# Side-chain replacements in a minibinder against FlgB

Our target is FlgB, a rod protein of the flagellar basal body in Pseudomonadota. The site is formed by two helical stretches and a short loop, and it offers a largely nonpolar surface with polar groups among and beside it.

The target sequence is: MSLEDGLFGIHGKALALRSQRLSLLASNIANASTPGYKARDIDFESALKEATTRQGKSPADVSQAVDDAMGYRVPLQSSLDGNTVELSTEQTLFAENAVKYRTTLSFLEGRINTITRALKGE

Our starting binder, 66 residues long, is: SDEDIKAFYRELAELLVEIVKKQGSRKDLRRFLKNFKKHREDHSEPTQQFIKALIEVFDEVEAAEQ

Structure prediction before any mutation:
Amino acid sequence: MSLEDGLFGIHGKALALRSQRLSLLASNIANASTPGYKARDIDFESALKEATTRQGKSPADVSQAVDDAMGYRVPLQSSLDGNTVELSTEQTLFAENAVKYRTTLSFLEGRINTITRALKGE
Amino acid sequence: SDEDIKAFYRELAELLVEIVKKQGSRKDLRRFLKNFKKHREDHSEPTQQFIKALIEVFDEVEAAEQ
Repeated sequence: MSLEDGLFGIHGKALALRSQRLSLLASNIANASTPGYKARDIDFESALKEATTRQGKSPADVSQAVDDAMGYRVPLQSSLDGNTVELSTEQTLFAENAVKYRTTLSFLEGRINTITRALKGE
Repeated sequence: SDEDIKAFYRELAELLVEIVKKQGSRKDLRRFLKNFKKHREDHSEPTQQFIKALIEVFDEVEAAEQ
């Protein structure tokens, strides 16, 4: 039974997607004052569905799912400098995604610790 | 509580600075933080708290690399 077929499989893909989304959201925040910058995001649910349905066994499947699910954020207001970053929105999404990343990581770490203790006999 | 929220923002700031370092985007972040300092009170309180934590972490990282 492979890690990709069990709980590790979908949770591992979710972790990878959360990590890539964190990177994109961090870029949005870092470029909040960059003229002409266009904020982007990843439709996490669509990306995860695609990554799991491809039956892929390589990191390229997650990368492809990210590319397919990436999109530009539609701004609520026009900006004179062409920047579409709304800082409060990006902060909220970054925080939410970071919490879900940490939760997924903690679950996987707990699973590993349980298996390690069982192997050591305590 | 206010201590828990402050600690949460500190953890987020540390994560964001780590990501920005790996991406090579420090110049962009530095420019943003400088601009934010000029207009801090134009933003909501949660945003001010987060960016304050980000300024502190970023300054610490830059000082440590001297």

Binder helix 1 lies against target residues L22, A26, I29, F94, A95 and V99. Helix 2 meets the target from A30 to T34 and at L87, while helix 3 meets L87 and Q91. Nothing here comes from an assay: all structures and effects on binding are computed. Each round alters the running best, which at first is the starting design.

1. We begin with L12F, in helix 1, and predicted binding is far worse than that of the running best. The binder's leucine rests against target F94 and A95. With phenylalanine, no reliable complex is predicted. Both side chains are hydrophobic, so the likely difficulty is fitting a broad, rigid ring into this space.

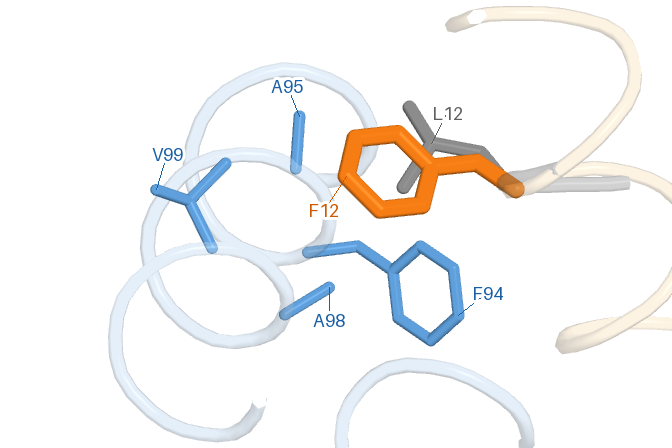
L12F is overlaid on the earlier pose near target F94, A95, A98 and V99, with the old side chain gray, the new one orange and target residues blue. Dashes in these pictures mark polar contacts in a single prediction; only those that persist from model to model count as bonds in the text.

2. I19E, further along helix 1, is likely to be very detrimental to binding. The isoleucine nestles among target L22, S23, A26 and F94, whereas the glutamate variant cannot be placed with confidence. Burying a carboxylate means stripping away its water, and this mostly nonpolar patch probably offers little in return.

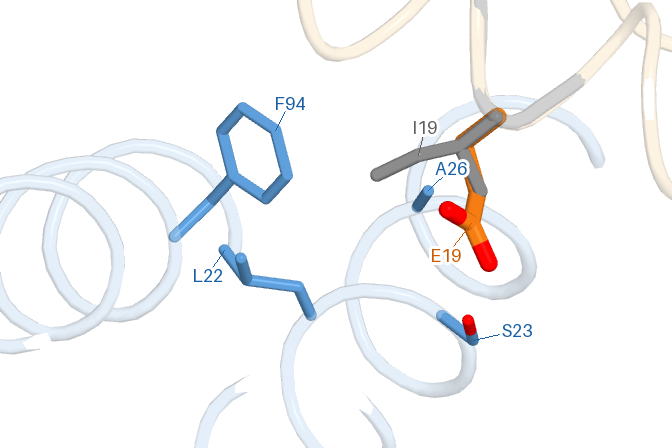
I19E is overlaid on the earlier pose beside target L22, S23, A26 and F94.

3. After D28N, in helix 2, the predicted affinity is much higher. The aspartate already sits against target N31; asparagine keeps that contact and adds a hydrogen bond to it. The shape hardly changes, but the charge goes and a hydrogen-bond donor appears, which plausibly explains the gain. We carry D28N forward.

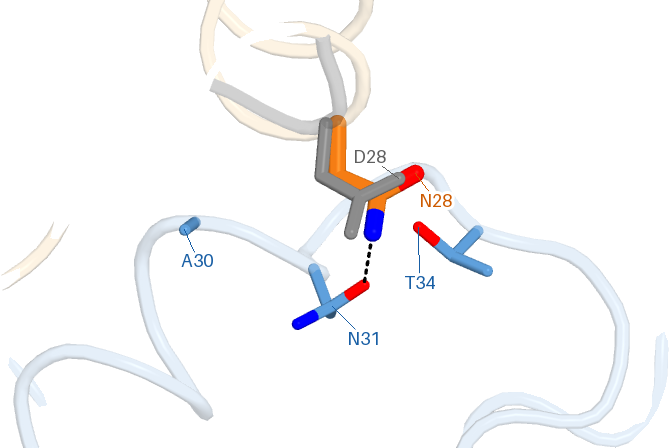
D28N is shown with target A30, N31 and T34.

4. With Q23N in helix 1 and F32H in helix 2, modelled binding is far worse than that of the running best. Binder Q23 hydrogen-bonds to the backbone of target S23, and binder F32 lies against target A32 and L87. The variant has no dependable pose. Asparagine may be too short and histidine too polar, but we cannot separate their effects.

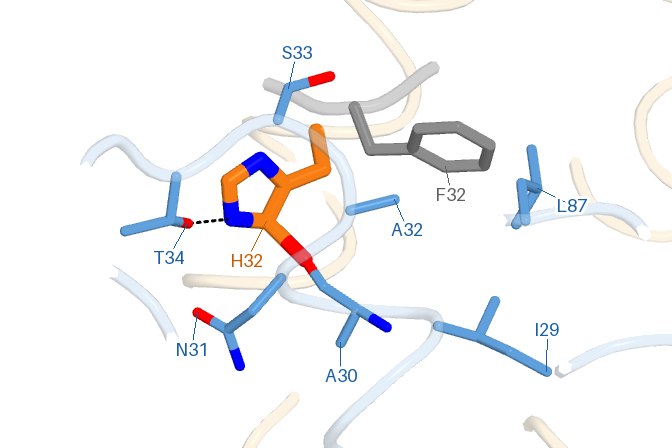
F32H is shown with target I29 through T34 and L87.

5. N28H is expected to harm binding severely. It removes the binder asparagine that hydrogen-bonds to target N31, and no convincing arrangement of the two proteins emerges. Histidine can form hydrogen bonds too, so polarity alone seems insufficient; the small size and geometry of the amide probably matter.

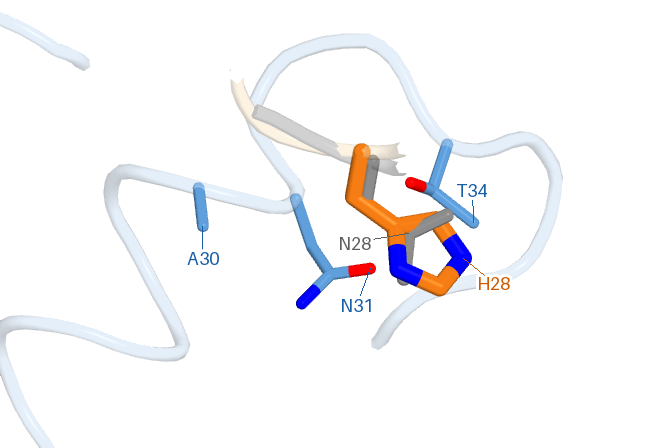
N28H is shown beside target A30, N31 and T34.

6. After L12M, the computed affinity is higher. Where leucine touches target F94 and A95, methionine touches A95 and A98, reaching further along the target helix. Its flexible, unbranched chain can presumably settle against these small alanines in a way that the phenylalanine ring cannot. The running best now carries D28N and L12M.

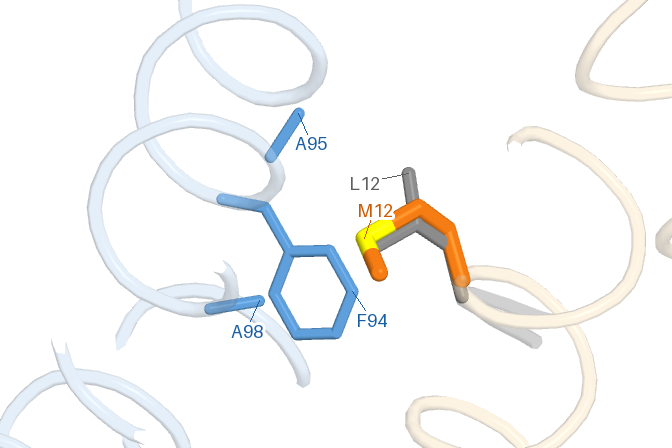
L12M is shown with target F94, A95 and A98.

7. Next come F8Y in helix 1 and N28V in helix 2, and predicted binding falls far below that of the running best. Binder F8 covers target A95 and V99, while binder N28 bonds to target N31. Tyrosine brings a hydroxyl to a nonpolar contact, and valine's side chain cannot hydrogen-bond. Either could be responsible, and there is no trustworthy complex to inspect.

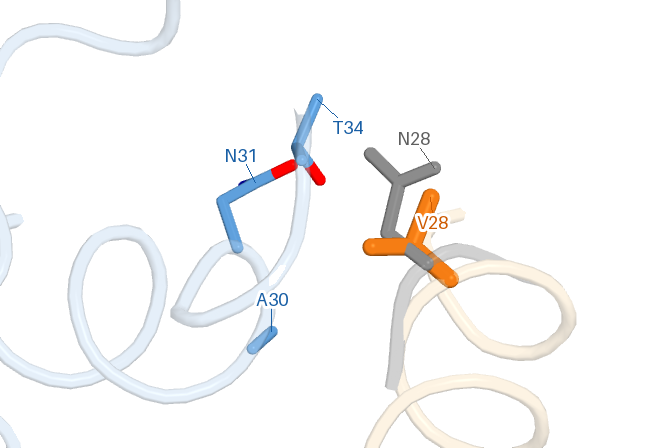
N28V is shown near target A30, N31 and T34.

8. M12L together with Q23N is likely to be strongly detrimental. The restored leucine touches target A95 but not A98. Binder N23 only grazes target S23, without glutamine's hydrogen bond, and the backbone of binder P46 loses its bond to target Q91. Undoing round 6 should cost something, but the size of the drop suggests that shortening Q23 also hurts.

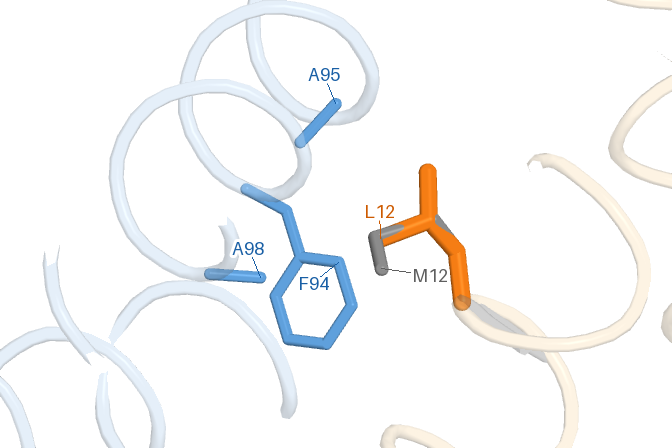
M12L is shown with target F94, A95 and A98.

9. After E11W and M12L, both in helix 1, the predicted affinity is higher. Binder E11 forms a salt bridge with target R102; tryptophan gives that up and spreads across A98, V99 and R102. Leucine returns to target F94 and A95. Elsewhere, binder R31 gains contact with target S33, and binder F8 loses contact with target A95. This variant differs from the round 3 design only by E11W, so we can credit the tryptophan, probably for the surface its ring buries. It becomes the running best, carrying D28N and E11W with leucine back at 12.

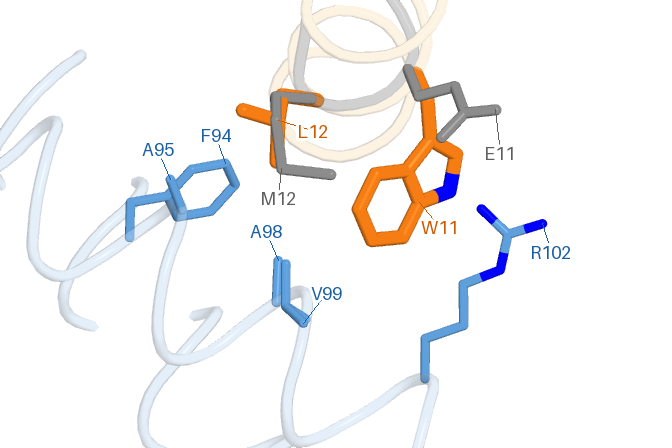
E11W and M12L are shown with target F94, A95, A98, V99 and R102.

10. With L12Y, computed binding is far worse than that of the running best. Tyrosine keeps leucine's contacts with target F94 and A95, and even reaches target Q91 and hydrogen-bonds to it. But Q91 loses its bond to the backbone of binder P46. As with phenylalanine, a ring seems too bulky here, and it may disturb the seating of helix 3.

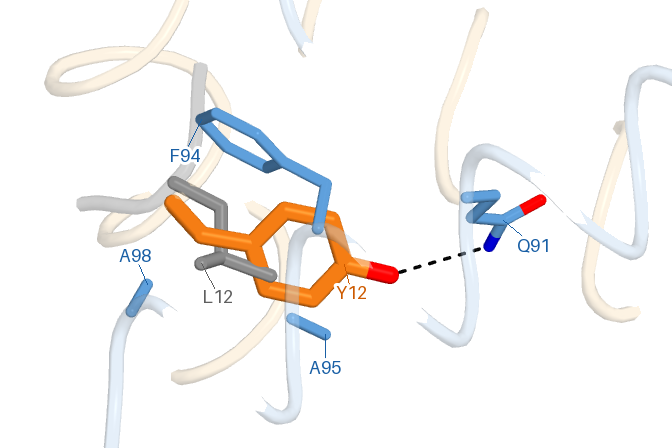
L12Y is shown with target Q91, F94, A95 and A98.

11. F50N, in helix 3, is predicted to be highly damaging to binding. The phenylalanine lies against target Q91, and with asparagine the binder finds no reliable placement. Although glutamine is polar, its methylene groups and flat amide make a good surface for a ring, one that asparagine is probably too small to cover.

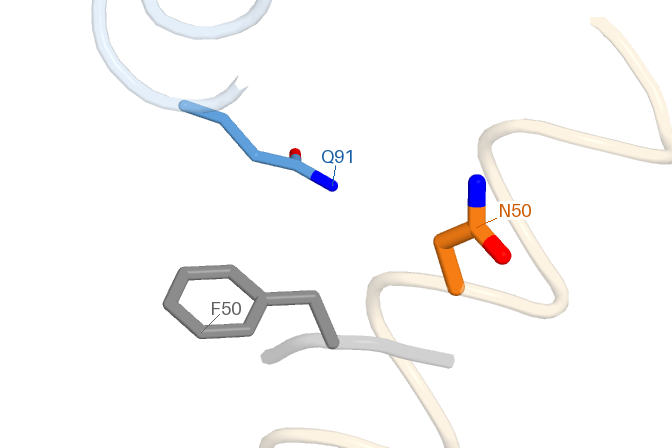
F50N is overlaid on the earlier pose beside target Q91.

12. After V20G, in helix 1, the expected affinity is much lower. The valine only brushes target A26 and A30, yet the glycine variant yields no credible complex. The contacts do not explain this. Glycine may destabilize the helix or leave a gap in the binder's own packing.

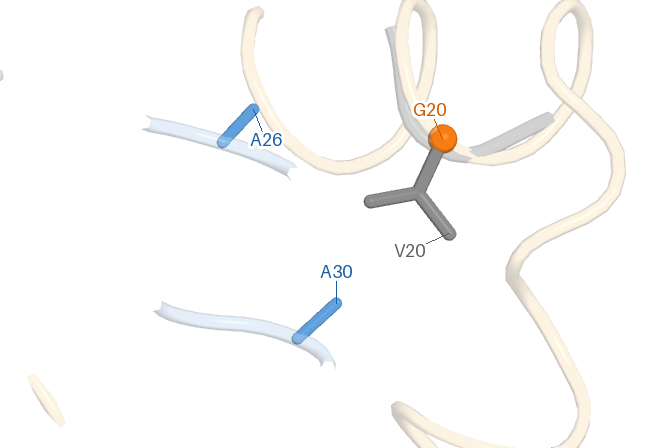
V20G is overlaid on the earlier pose near target A26 and A30.

13. With L15I, also in helix 1, modelled binding is about on par with that of the running best. Leucine touches target L22 and F94, while isoleucine keeps only F94. A hydrophobic side chain of the same size apparently serves, even without the L22 contact. The running best keeps its leucine.

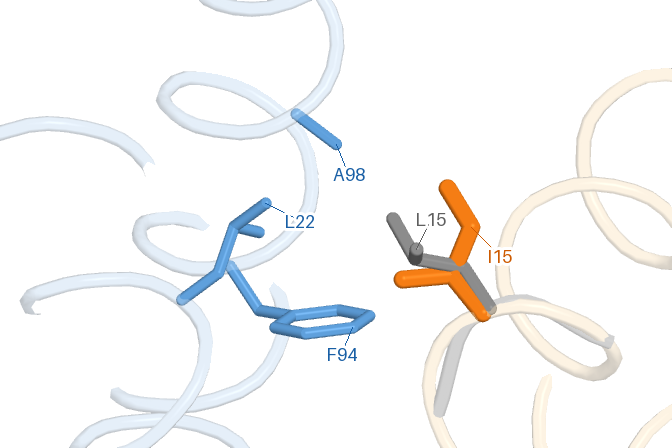
L15I is shown with target L22, F94 and A98.

14. L16F, one residue along, is likely to weaken binding greatly. Leucine fits against target A26, I29 and F94, and phenylalanine adds A30. However, the backbone hydrogen bond between binder L29 and target A30 disappears, as do the bonds from binder P46 and T47 to target Q91. The larger ring may act as a wedge, shifting helices 2 and 3 away from their partners.

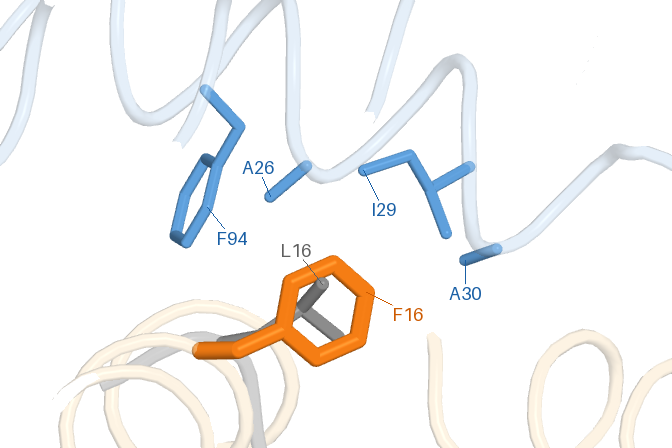
L16F is shown among target A26, I29, A30 and F94.

15. After L16Y in helix 1 and T47L in helix 3, the computed affinity is much lower. Tyrosine puts another ring where leucine meets target A26, I29 and F94. Binder T47 touches target L87 and hydrogen-bonds to Q91, a bond that leucine's side chain cannot make. No dependable pose results, and either replacement, or both, could account for that.

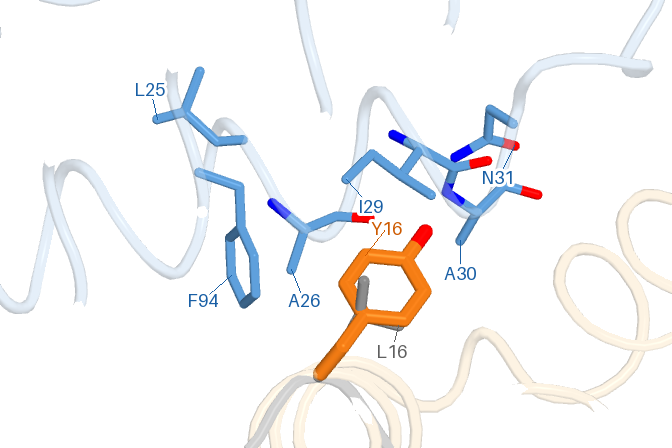
L16Y is overlaid on the earlier pose among target A26, I29, A30 and F94.

16. With L12Y in helix 1 and R31M in helix 2, predicted binding is far worse than that of the running best. Binder L12 meets target F94 and A95, and binder R31 leans on target S33 in the loop; the variant cannot be positioned reliably. Since L12Y alone is very damaging in round 10, we learn little about methionine at 31.

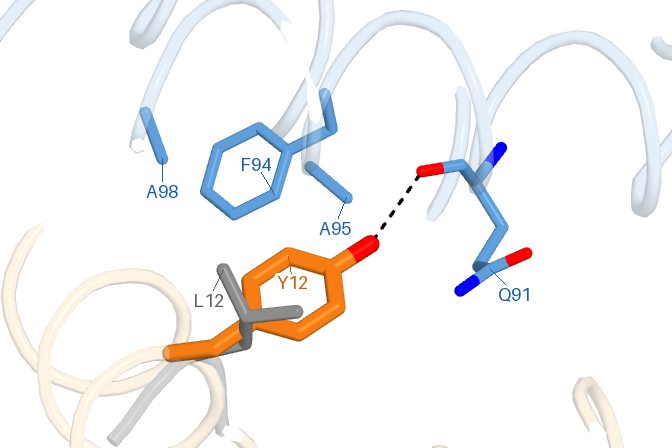
L12Y is shown beside target Q91, F94, A95 and A98.

The best design overall is the one from round 9. It differs from the start by E11W and D28N, is predicted to bind far better, and has a confidently modelled interface.

Its sequence is: SDEDIKAFYRWLAELLVEIVKKQGSRKNLRRFLKNFKKHREDHSEPTQQFIKALIEVFDEVEAAEQ

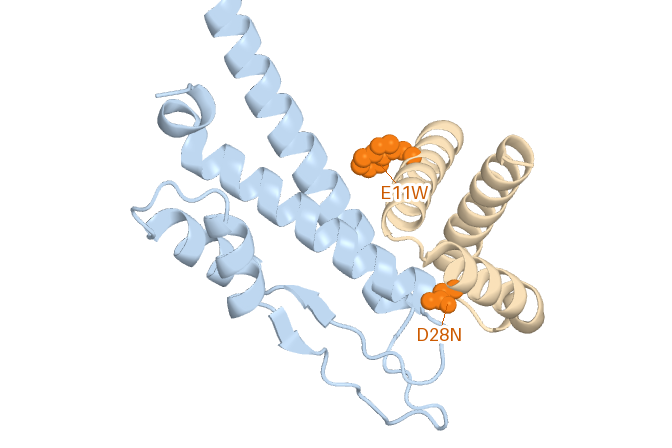
The final complex is shown with the target pale blue, the binder pale orange, and the side chains from E11W and D28N as orange spheres.

So what does FlgB want from a binder? Along helix 1, the predictions favor a hydrophobic face made of F8, W11, L12, L15, L16 and I19. A broad ring suits position 11, over target A98, V99 and R102. Around target F94, they favor aliphatic side chains: leucine or methionine at 12, leucine or isoleucine at 15, leucine at 16 and isoleucine at 19. Methionine at 12 is preferred alongside E11 but is untested with W11.

The favored polar contacts are specific: a small neutral amide at binder position 28 for target N31, and probably glutamine's reach at 23 for the backbone of target S23. The best model also keeps binder F32 and F36 against target L87, and binder N35 bonded to target S33. Target Q91 is held by hydrogen bonds from binder T47 and the P46 backbone, with the ring of F50 against it.

The predictions argue against aromatic rings at binder positions 12 and 16, a negative charge at 19, glycine at 20, histidine at 28 and a small polar residue at 50. They also disfavor an added contact that comes at the expense of hydrogen bonds elsewhere in the interface.